# Nanobody edits against a bacterial sulfurtransferase

## The chemical problem

The target is a sulfurtransferase from a Chloroflexota bacterium, and the sequence used may be a single domain of it. Its chosen site is mixed. Exposed tryptophan, valine and alanine side chains offer a greasy surface, while glycine-rich loops offer mostly backbone. Acidic residues lie along one edge. A binder therefore has to fill shallow apolar ground without crowding it, satisfy exposed backbone groups, and place charge sensibly.

No laboratory measurements informed this account: structures and binding outcomes alike were computed.

The binder is a nanobody, a single antibody domain that makes contact mainly through three loops, CDR1 to CDR3. Residues are numbered sequentially along each chain as shown.

Target sequence: MVVGYDAEGGHHAARLWLALRRFGHDRMAVMEGGIQKWIAEGRSLETGDRSLDTPAVFTPRPRERVVASKADVLAAVRSGDPWLLDVRRDAEFTGAENRAARGGHIPGAVNIPWKDALKEDWTLRDADELEDFYTNAGFGPETSTITYCQAGVRAAFTHLVLTALGHDDVRTYDGSWEEWGNDPAVPIITGRS

Starting binder sequence: QVQLQESGGGLVQPGGSLRLSCAASGDISRFYVLGWYRQSPGKQRELVATIAKDGTLKHVYSVKGRFTISRENAKNAWYLQMNSLKPEDTGVYYCHALLSRRDESWGQGTQVTVSS

In silico complex, binder last:
């Protein structure tokens, strides 16, 4: 499987894996290896018929193909493309909870909390179920997507899930709400819109 | 193959309203995403609004508060209500549907012209 990473020879992908484990530490014991194995083996586990022989080829990728800047997000706000995916909790999205100068979400963003990819036992939902779940919200395999959260960590998890499901163009806005919510020059939306 | 047909385009003065309709030849309750796109003169086609199967709405920022997308599954149709129209809204409007995870259909387009 080839997973999105920066041009530094894959260090970004390894950091994303480590960050995902740290983020859900108290629950990761149940699904330890489950998320990492599922993503590392690609989509083979999701269909049962797909091969695991996609090479574990280390392929450096430019940072601009897996990371989005604030400027990229501003352009997406104006054009509606890529789609913006806010993986925070509902209360963060609406602005009821706020850890920046301003609370809310990026205009045009759709809210799907990162945990919605998981069962109650913290294992990943079935791949066909996840594909329908994201597609039902507008994120089909050919939809260009930028994920974001508070600090980029939860967004990286959803980025990897979408990549493992075969989505062609996914990037993470690593500045996330820490950058956007503290910048008075960018637009925000509060509430559910 | 699902066919999509737009209607409701035309010439309108700034500040006016239009309602676009998209009629589908198939059961739209099964479609993943219903949408409207537009292409202004000299520009690339851009998203205007979508309504997803789960009811999730998306509007591009420039039309938020002015345009509303809606659907009528019983009529196999969806709509774009366009209010407070501006000259920059001029363009060809296309309806679009994501029929399955990798299958989509487009309408032929309807002209909207906002001019005094």
């Amino acid at each position: 499987m080839v997973v999105g990473y920066d041009a530094e020879g894959g260090h970004h992908a390894a950091r994303l894996w480590l960050a995902l484990r740290r983020f859900g530490h108290d629950r990761m014991a149940v699904m330890e290896g489950g998320i990492q194995k599922w993503i590392a083996e690609g989509r083979s586990l999701e269909t049962g018929d797909r091969s695991l022989d996609t090479p574990a080829v280390f392929t450096p990728r430019p940072r601009e193909r897996v990371v989005a800047s604030k400027a990229d997000v501003l352009a997406a706000v104006r054009s509606g493309d890529p789609w913006l995916l806010d993986v925070r909790r509902d209360a963060e999205f609406t602005g009821a909870e706020n850890r920046a100068a301003r609370g809310g979400h990026i205009p045009g963003a759709v809210n799907i909390p990162w945990k919605d990819a998981l069962k109650e036992d913290w294992t990943l939902r079935d791949a066909d179920e996840l594909e329908d779940f994201y597609t039902n919200a507008g994120f089909g395999p050919e939809t260009s997507t930028i994920t974001y959260c508070q600090a980029g960590v939860r967004a990286a998890f959803t980025h990897l899930v979408l990549t493992a499901l075969g989505h062609d163009d996914v990037r993470t806005y690593d500045g996330s709400w820490e950058e956007w919510g503290n910048d008075p020059a960018v637009p925000i939306i509060t509430g559910r819109s | 193959q699902v066919q999509l047909q737009e209607s409701g385009g035309g010439l309108v003065q700034p500040g006016g309203s239009l309602r676009l309709s998209c009629a589908a030849s198939g059961d739209i309750s099964r479609f993943y995403v219903l949408g409207w796109y537009r292409q202004s003169p000299g520009k690339q086609r851009e998203l205007v609004a979508t309504i997803a199967k789960d009811g999730t709405l998306k509007h591009v920022y420039s039309v938020k508060g002015r345009f509303t997308i809606s659907r009528e599954n019983a009529k196999n149709a969806w709509y774009l209500q366009m209010n407070s129209l501006k000259p920059e809204d001029t363009g060809v409007y296309y309806c679009h549907a994501l029929l399955s995870r990798r299958d989509e259909s487009w309408g032929q387009g309807t002209q909207v012209t906002v001019s005094s």

In the starting model, CDR2 lay at the center. Binder Thr50 touched target Trp83, Ala52 touched Ala137, and Lys53 and Asp54 paired backbone to backbone with Asn136. CDR1 Tyr32 hydrogen-bonded to target Asp132. In CDR3, Arg101 formed salt bridges with Glu131 and Asp132, and Arg102 rested on Pro141.

## T50Y

Introducing T50Y into the binder greatly decreased its predicted affinity for the target. Thr50, in CDR2, had sat against target Trp83. With tyrosine there, the model gave no reliable placement for the side chain. Tyrosine is much larger than threonine, so crowding beside Trp83 is a plausible reason. Thr50 was retained.

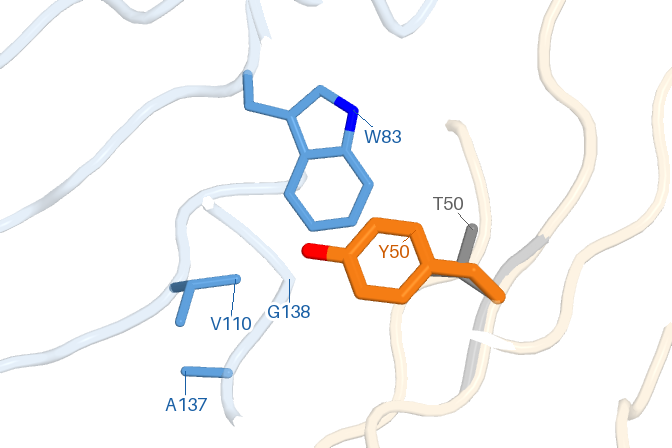
Close-up of T50Y laid onto the earlier design's pose, with the old side chain in gray, the new one in orange and target residues Trp83, Val110, Ala137 and Gly138 in blue. Only one of the repeated predictions is pictured each time, with dashes for its possible hydrogen bonds; a bond that most other predictions lack is treated as absent in the text.

## R102V

R102V was, on the computed evidence, a large loss for binding. Arg102 of CDR3 had rested against target Pro141. Valine's position could not be modelled with confidence, so no replacement contact can be described. Valine is shorter and uncharged, and probably could not replace arginine's reach or its positive charge. Arg102 stayed in the best design so far.

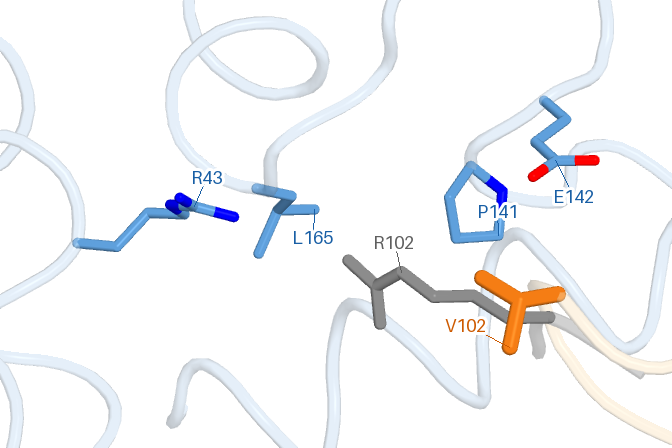
Close-up of R102V laid onto the earlier design's pose, with target residues Arg43, Pro141, Glu142 and Leu165.

## R102E

Against the target, the R102E form was predicted to perform far worse than the best design so far. The edit again replaced the arginine that lay on Pro141, this time with an acidic side chain, and again the model offered no dependable position for it. Glutamate reverses the charge, which would probably be unwelcome with the target's own Glu142 next to Pro141. Arg102 was kept.

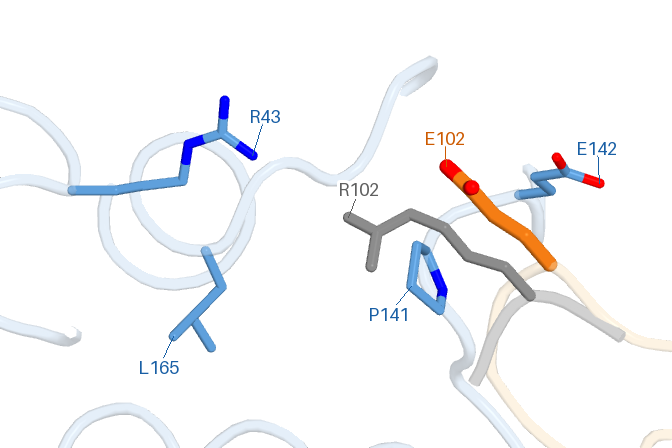
Close-up of R102E laid onto the earlier design's pose, with target residues Arg43, Pro141, Glu142 and Leu165.

## T50V

T50V appeared to leave predicted affinity for the target higher. Val50 kept the contact with target Trp83 that Thr50 had made. Valine is close to threonine in size but lacks its hydroxyl, so it probably suits the apolar face of the tryptophan better. Elsewhere, binder Lys58 moved its hydrogen bond from the backbone of Gly108 to that of Gly80, and Tyr32 lost its bond to Asp132. Val50 was carried forward.

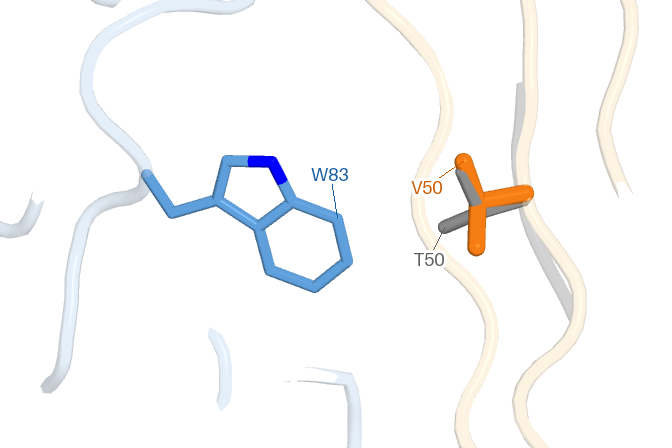
Close-up of T50V, with target residue Trp83.

## V50G/R101H

Carrying V50G/R101H, the binder was predicted to form a much weaker interaction with the target than the best design so far. Gly50 had no lasting contact where Val50 had covered Trp83. His101, in CDR3, only grazed Pro141 and Glu142, whereas Arg101 had packed there on Glu131 and Pro141 and held a salt bridge to Glu131. Losing apolar surface and a charge pair probably both matter, but the two edits were not separated. Neither was kept.

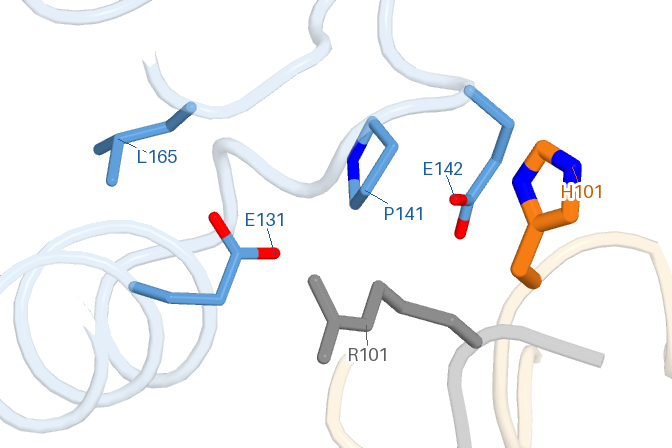
Close-up of R101H, from the design that also carried V50G, with target residues Glu131, Pro141, Glu142 and Leu165.

## Y32L/K58D

Consider Y32L/K58D. Relative to the best design so far, the predicted affinity of this binder was greatly lowered. Tyr32 had packed on target Thr135, while CDR2 Lys58 had lain along Gly80 and Trp83 and hydrogen-bonded to the backbone of Gly80. Neither new side chain was placed convincingly. Aspartate is shorter than lysine and opposite in charge, so it is unlikely to replace that reach, though the share owed to each edit is unknown. Tyr32 and Lys58 remained.

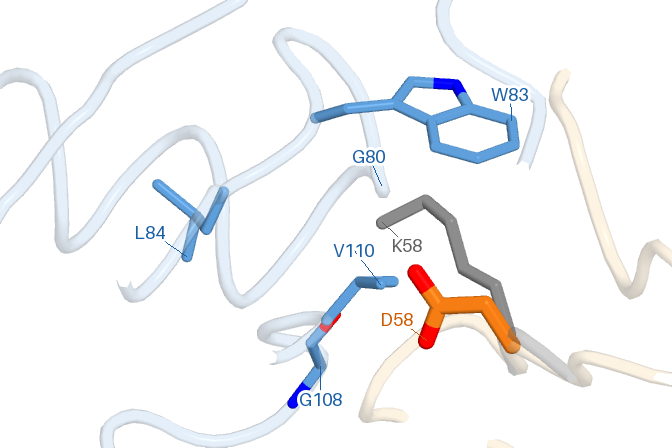
Close-up of K58D, from the design that also carried Y32L, laid onto the earlier design's pose, with target residues Gly80, Trp83, Leu84, Gly108 and Val110.

## Y32W/A52P

Introducing Y32W/A52P into the binder sharply decreased its predicted affinity for the target. Tyr32 had touched target Thr135, and Ala52 had fitted against Ala137. The model was unsure of both replacements. Proline restricts the backbone, which may disturb CDR2 beside the residues that pair with Asn136; tryptophan's added bulk could also contribute. The pair leaves that open, and both original residues were retained.

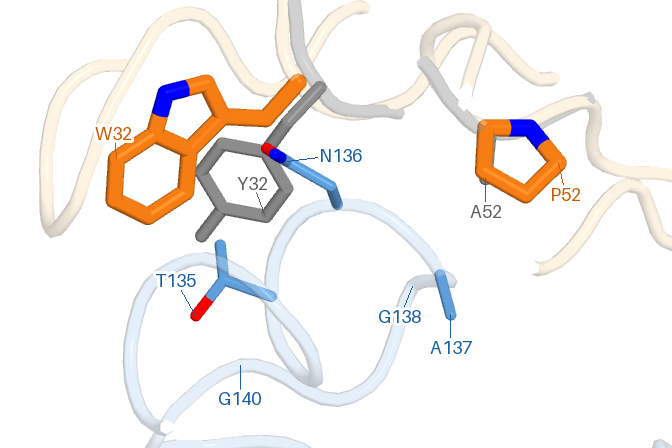
Close-up of Y32W/A52P laid onto the earlier design's pose, with target residues Thr135, Asn136, Ala137, Gly138 and Gly140.

## V50W/A52V

V50W/A52V was a large predicted loss for binding. Both edits enlarged CDR2 side chains facing the target: Val50 had covered Trp83, and Ala52 had met Ala137. Neither newcomer received a trustworthy position. Too much volume in a closely packed area is the likely reason, but the result does not show which side chain was responsible. Val50 and Ala52 stayed.

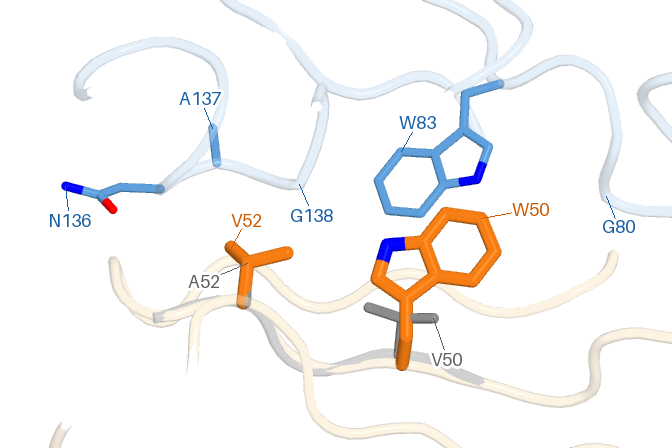
Close-up of V50W/A52V laid onto the earlier design's pose, with target residues Gly80, Trp83, Asn136, Ala137 and Gly138.

## Y32F

Against the target, the Y32F form was predicted to perform worse than the best design so far. The drop was plain rather than drastic. Phe32 kept the CDR1 contact with target Thr135 and added Gly138 and Gly140, so the contacts do not account for the loss. The edit removes only tyrosine's hydroxyl, which suggests that some polarity is useful here. Tyr32 was kept.

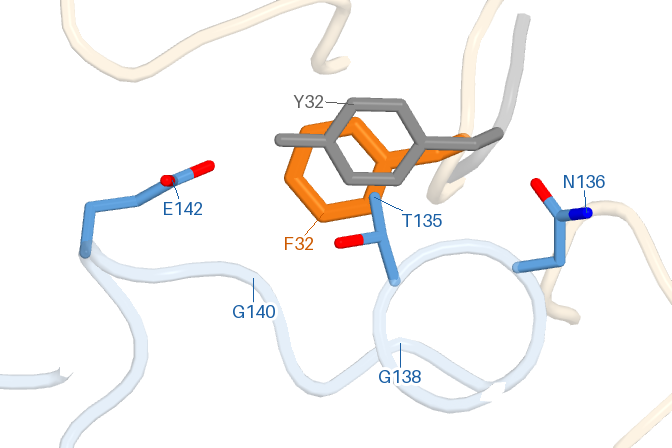
Close-up of Y32F, with target residues Thr135, Asn136, Gly138, Gly140 and Glu142.

## Y32R

Y32R seemed to leave predicted affinity for the target higher. Arg32 packed on target Thr135, just as Tyr32 had, and the model listed no new bond. The gain may reflect a positive charge placed near the target's acidic edge, which includes Asp132, but the contacts alone do not prove it. Arg32 was carried forward alongside Val50.

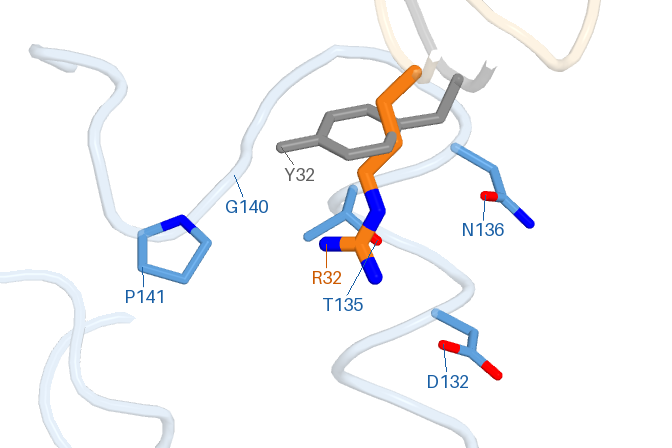
Close-up of Y32R, with target residues Asp132, Thr135, Asn136, Gly140 and Pro141.

## A52M

Carrying A52M, the binder was predicted to form a far weaker interaction with the target than the best design so far. Ala52 had made a small, close contact with target Ala137. Methionine is apolar too, but much longer, and the model could not settle where it belonged. Size, rather than polarity, is the likely difficulty. Ala52 was retained.

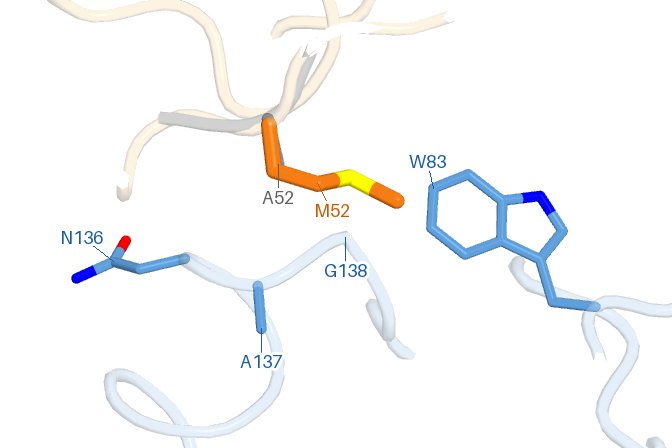
Close-up of A52M laid onto the earlier design's pose, with target residues Trp83, Asn136, Ala137 and Gly138.

## V50L/D54Y

Consider V50L/D54Y. Relative to the best design so far, the predicted affinity of this binder was markedly lowered. Val50 had packed on target Trp83. Asp54 had paired with Asn136 through its backbone and packed on Asn136 and Ala137. Neither replacement had a clear position in the model. Both are larger than what they replaced, so crowding may be to blame, with the division between them unresolved. Val50 and Asp54 stayed.

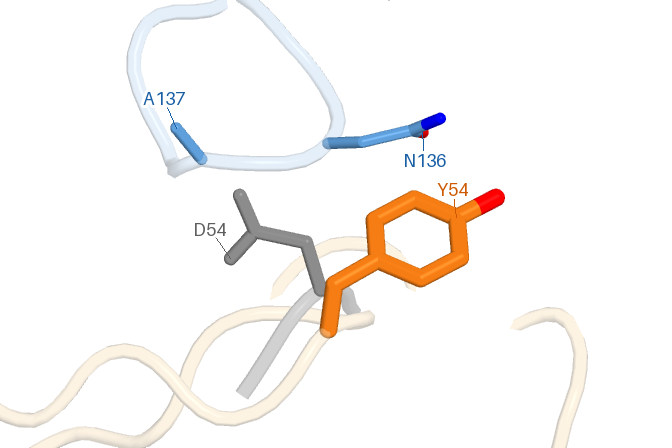
Close-up of D54Y, from the design that also carried V50L, laid onto the earlier design's pose, with target residues Asn136 and Ala137.

## K53H/R101N

Introducing K53H/R101N into the binder strongly decreased its predicted affinity for the target. Lys53 had paired backbone to backbone with Asn136 and packed on it, while Arg101 had packed on Glu142. The model placed neither substitute securely. Asparagine is short and uncharged, so it probably serves poorly beside an acidic residue, but the histidine may share the blame. Lys53 and Arg101 remained.

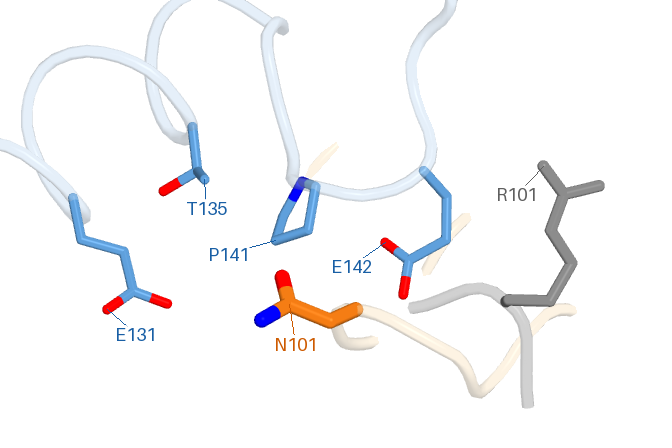
Close-up of R101N, from the design that also carried K53H, laid onto the earlier design's pose, with target residues Glu131, Thr135, Pro141 and Glu142.

## T56R/S100G

T56R/S100G was a large predicted loss for binding, despite some added contacts. Thr56 had packed on target Val110 and Ala137. Arg56 kept both, reached Ile112 and hydrogen-bonded to the backbone of Asn111. CDR3 residue 100 had no steady target contact before or after the change, while Arg101 gained packing on Pro141. The contacts do not explain the result, and the edits were not tested separately. Both were discarded.

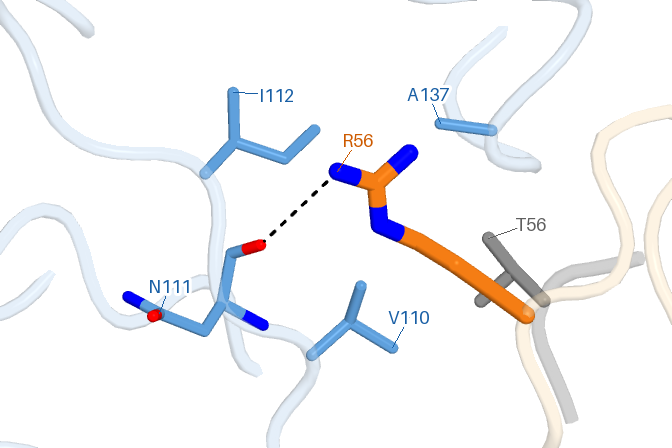
Close-up of T56R, from the design that also carried S100G, with target residues Val110, Asn111, Ile112 and Ala137.

## D54N/L98S

Against the target, the D54N/L98S form was predicted to perform better than the best design so far. Asn54 preserved the backbone pairing with Asn136 and the packing on Asn136 and Ala137. Residue 98, in CDR3, had no steady target contact as leucine or as serine. The visible change was at Arg32, which now packed on Gly138 and hydrogen-bonded to its backbone and to Thr143. Losing aspartate's negative charge may suit this site, but the gain belongs to the pair. Both edits were carried forward.

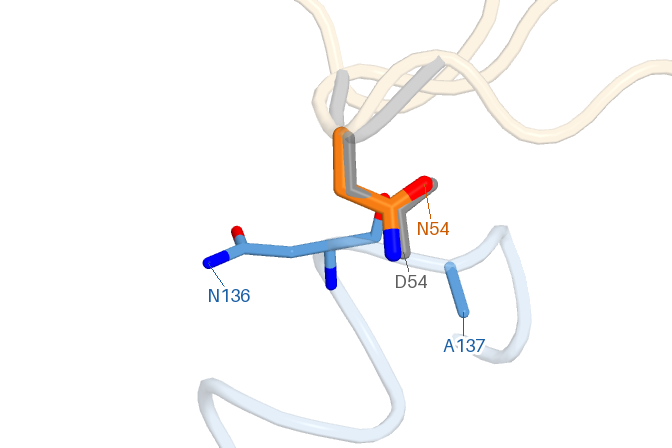
Close-up of D54N, from the design that also carried L98S, with target residues Asn136 and Ala137.

## N54Y

N54Y appeared to leave predicted affinity for the target far lower. Asn54 had paired with target Asn136 through its backbone and packed on Asn136 and Ala137. Tyrosine had no dependable position in the model. Its large ring is probably a poor substitute for a compact polar side chain here. Asn54 was retained.

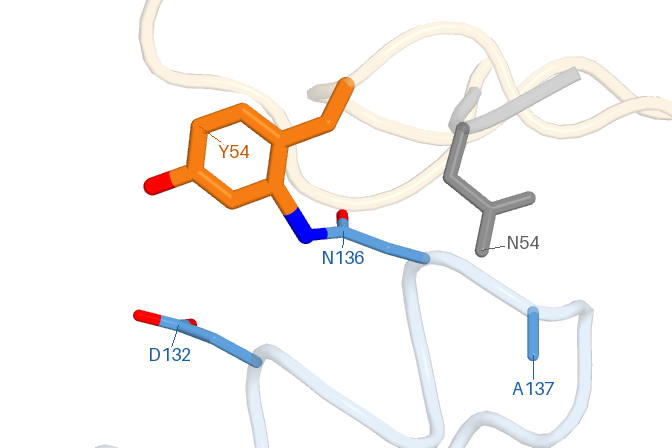
Close-up of N54Y, with target residues Asp132, Asn136 and Ala137.

## The final design

The overall best design carried Y32R, T50V, D54N and L98S, and was predicted to bind far better than the starting binder. Its interface was modelled with confidence, although real binding remains unknown.

Final binder sequence: QVQLQESGGGLVQPGGSLRLSCAASGDISRFRVLGWYRQSPGKQRELVAVIAKNGTLKHVYSVKGRFTISRENAKNAWYLQMNSLKPEDTGVYYCHASLSRRDESWGQGTQVTVSS

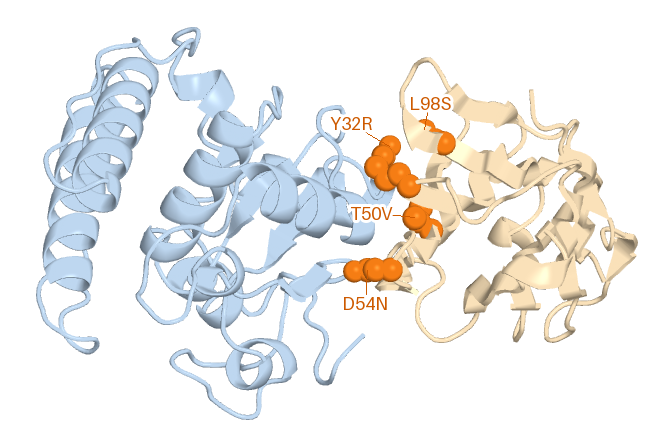
The whole final complex, with the target in pale blue, the binder in pale orange and the side chains that differ from the start shown as orange spheres.

## What this target wants from a binder

The predictions favor a compact CDR2 center. Position 50 needs a small apolar side chain against target Trp83: valine surpassed threonine, and tyrosine failed alone. Glycine, tryptophan and leucine failed only in pairs, so their verdicts are less certain. Position 52 favors alanine against Ala137; methionine failed alone, valine and proline in company.

Position 54 favors a small polar residue beside Asn136. Asparagine arrived in a successful pair, while tyrosine failed alone. Position 32 favors arginine, then tyrosine, then phenylalanine, which points to polarity or positive charge near Thr135 and Gly138.

At the CDR3 edge, Arg102 is best kept, since valine and glutamate each failed alone. Arg101 beside Glu142, and Lys58 along Gly80 and Trp83, also look valuable, though their replacements were tested only in pairs. What to avoid is bulk in the center of CDR2 and loss of positive charge at position 102. Extra contacts are no guarantee either, as T56R/S100G showed.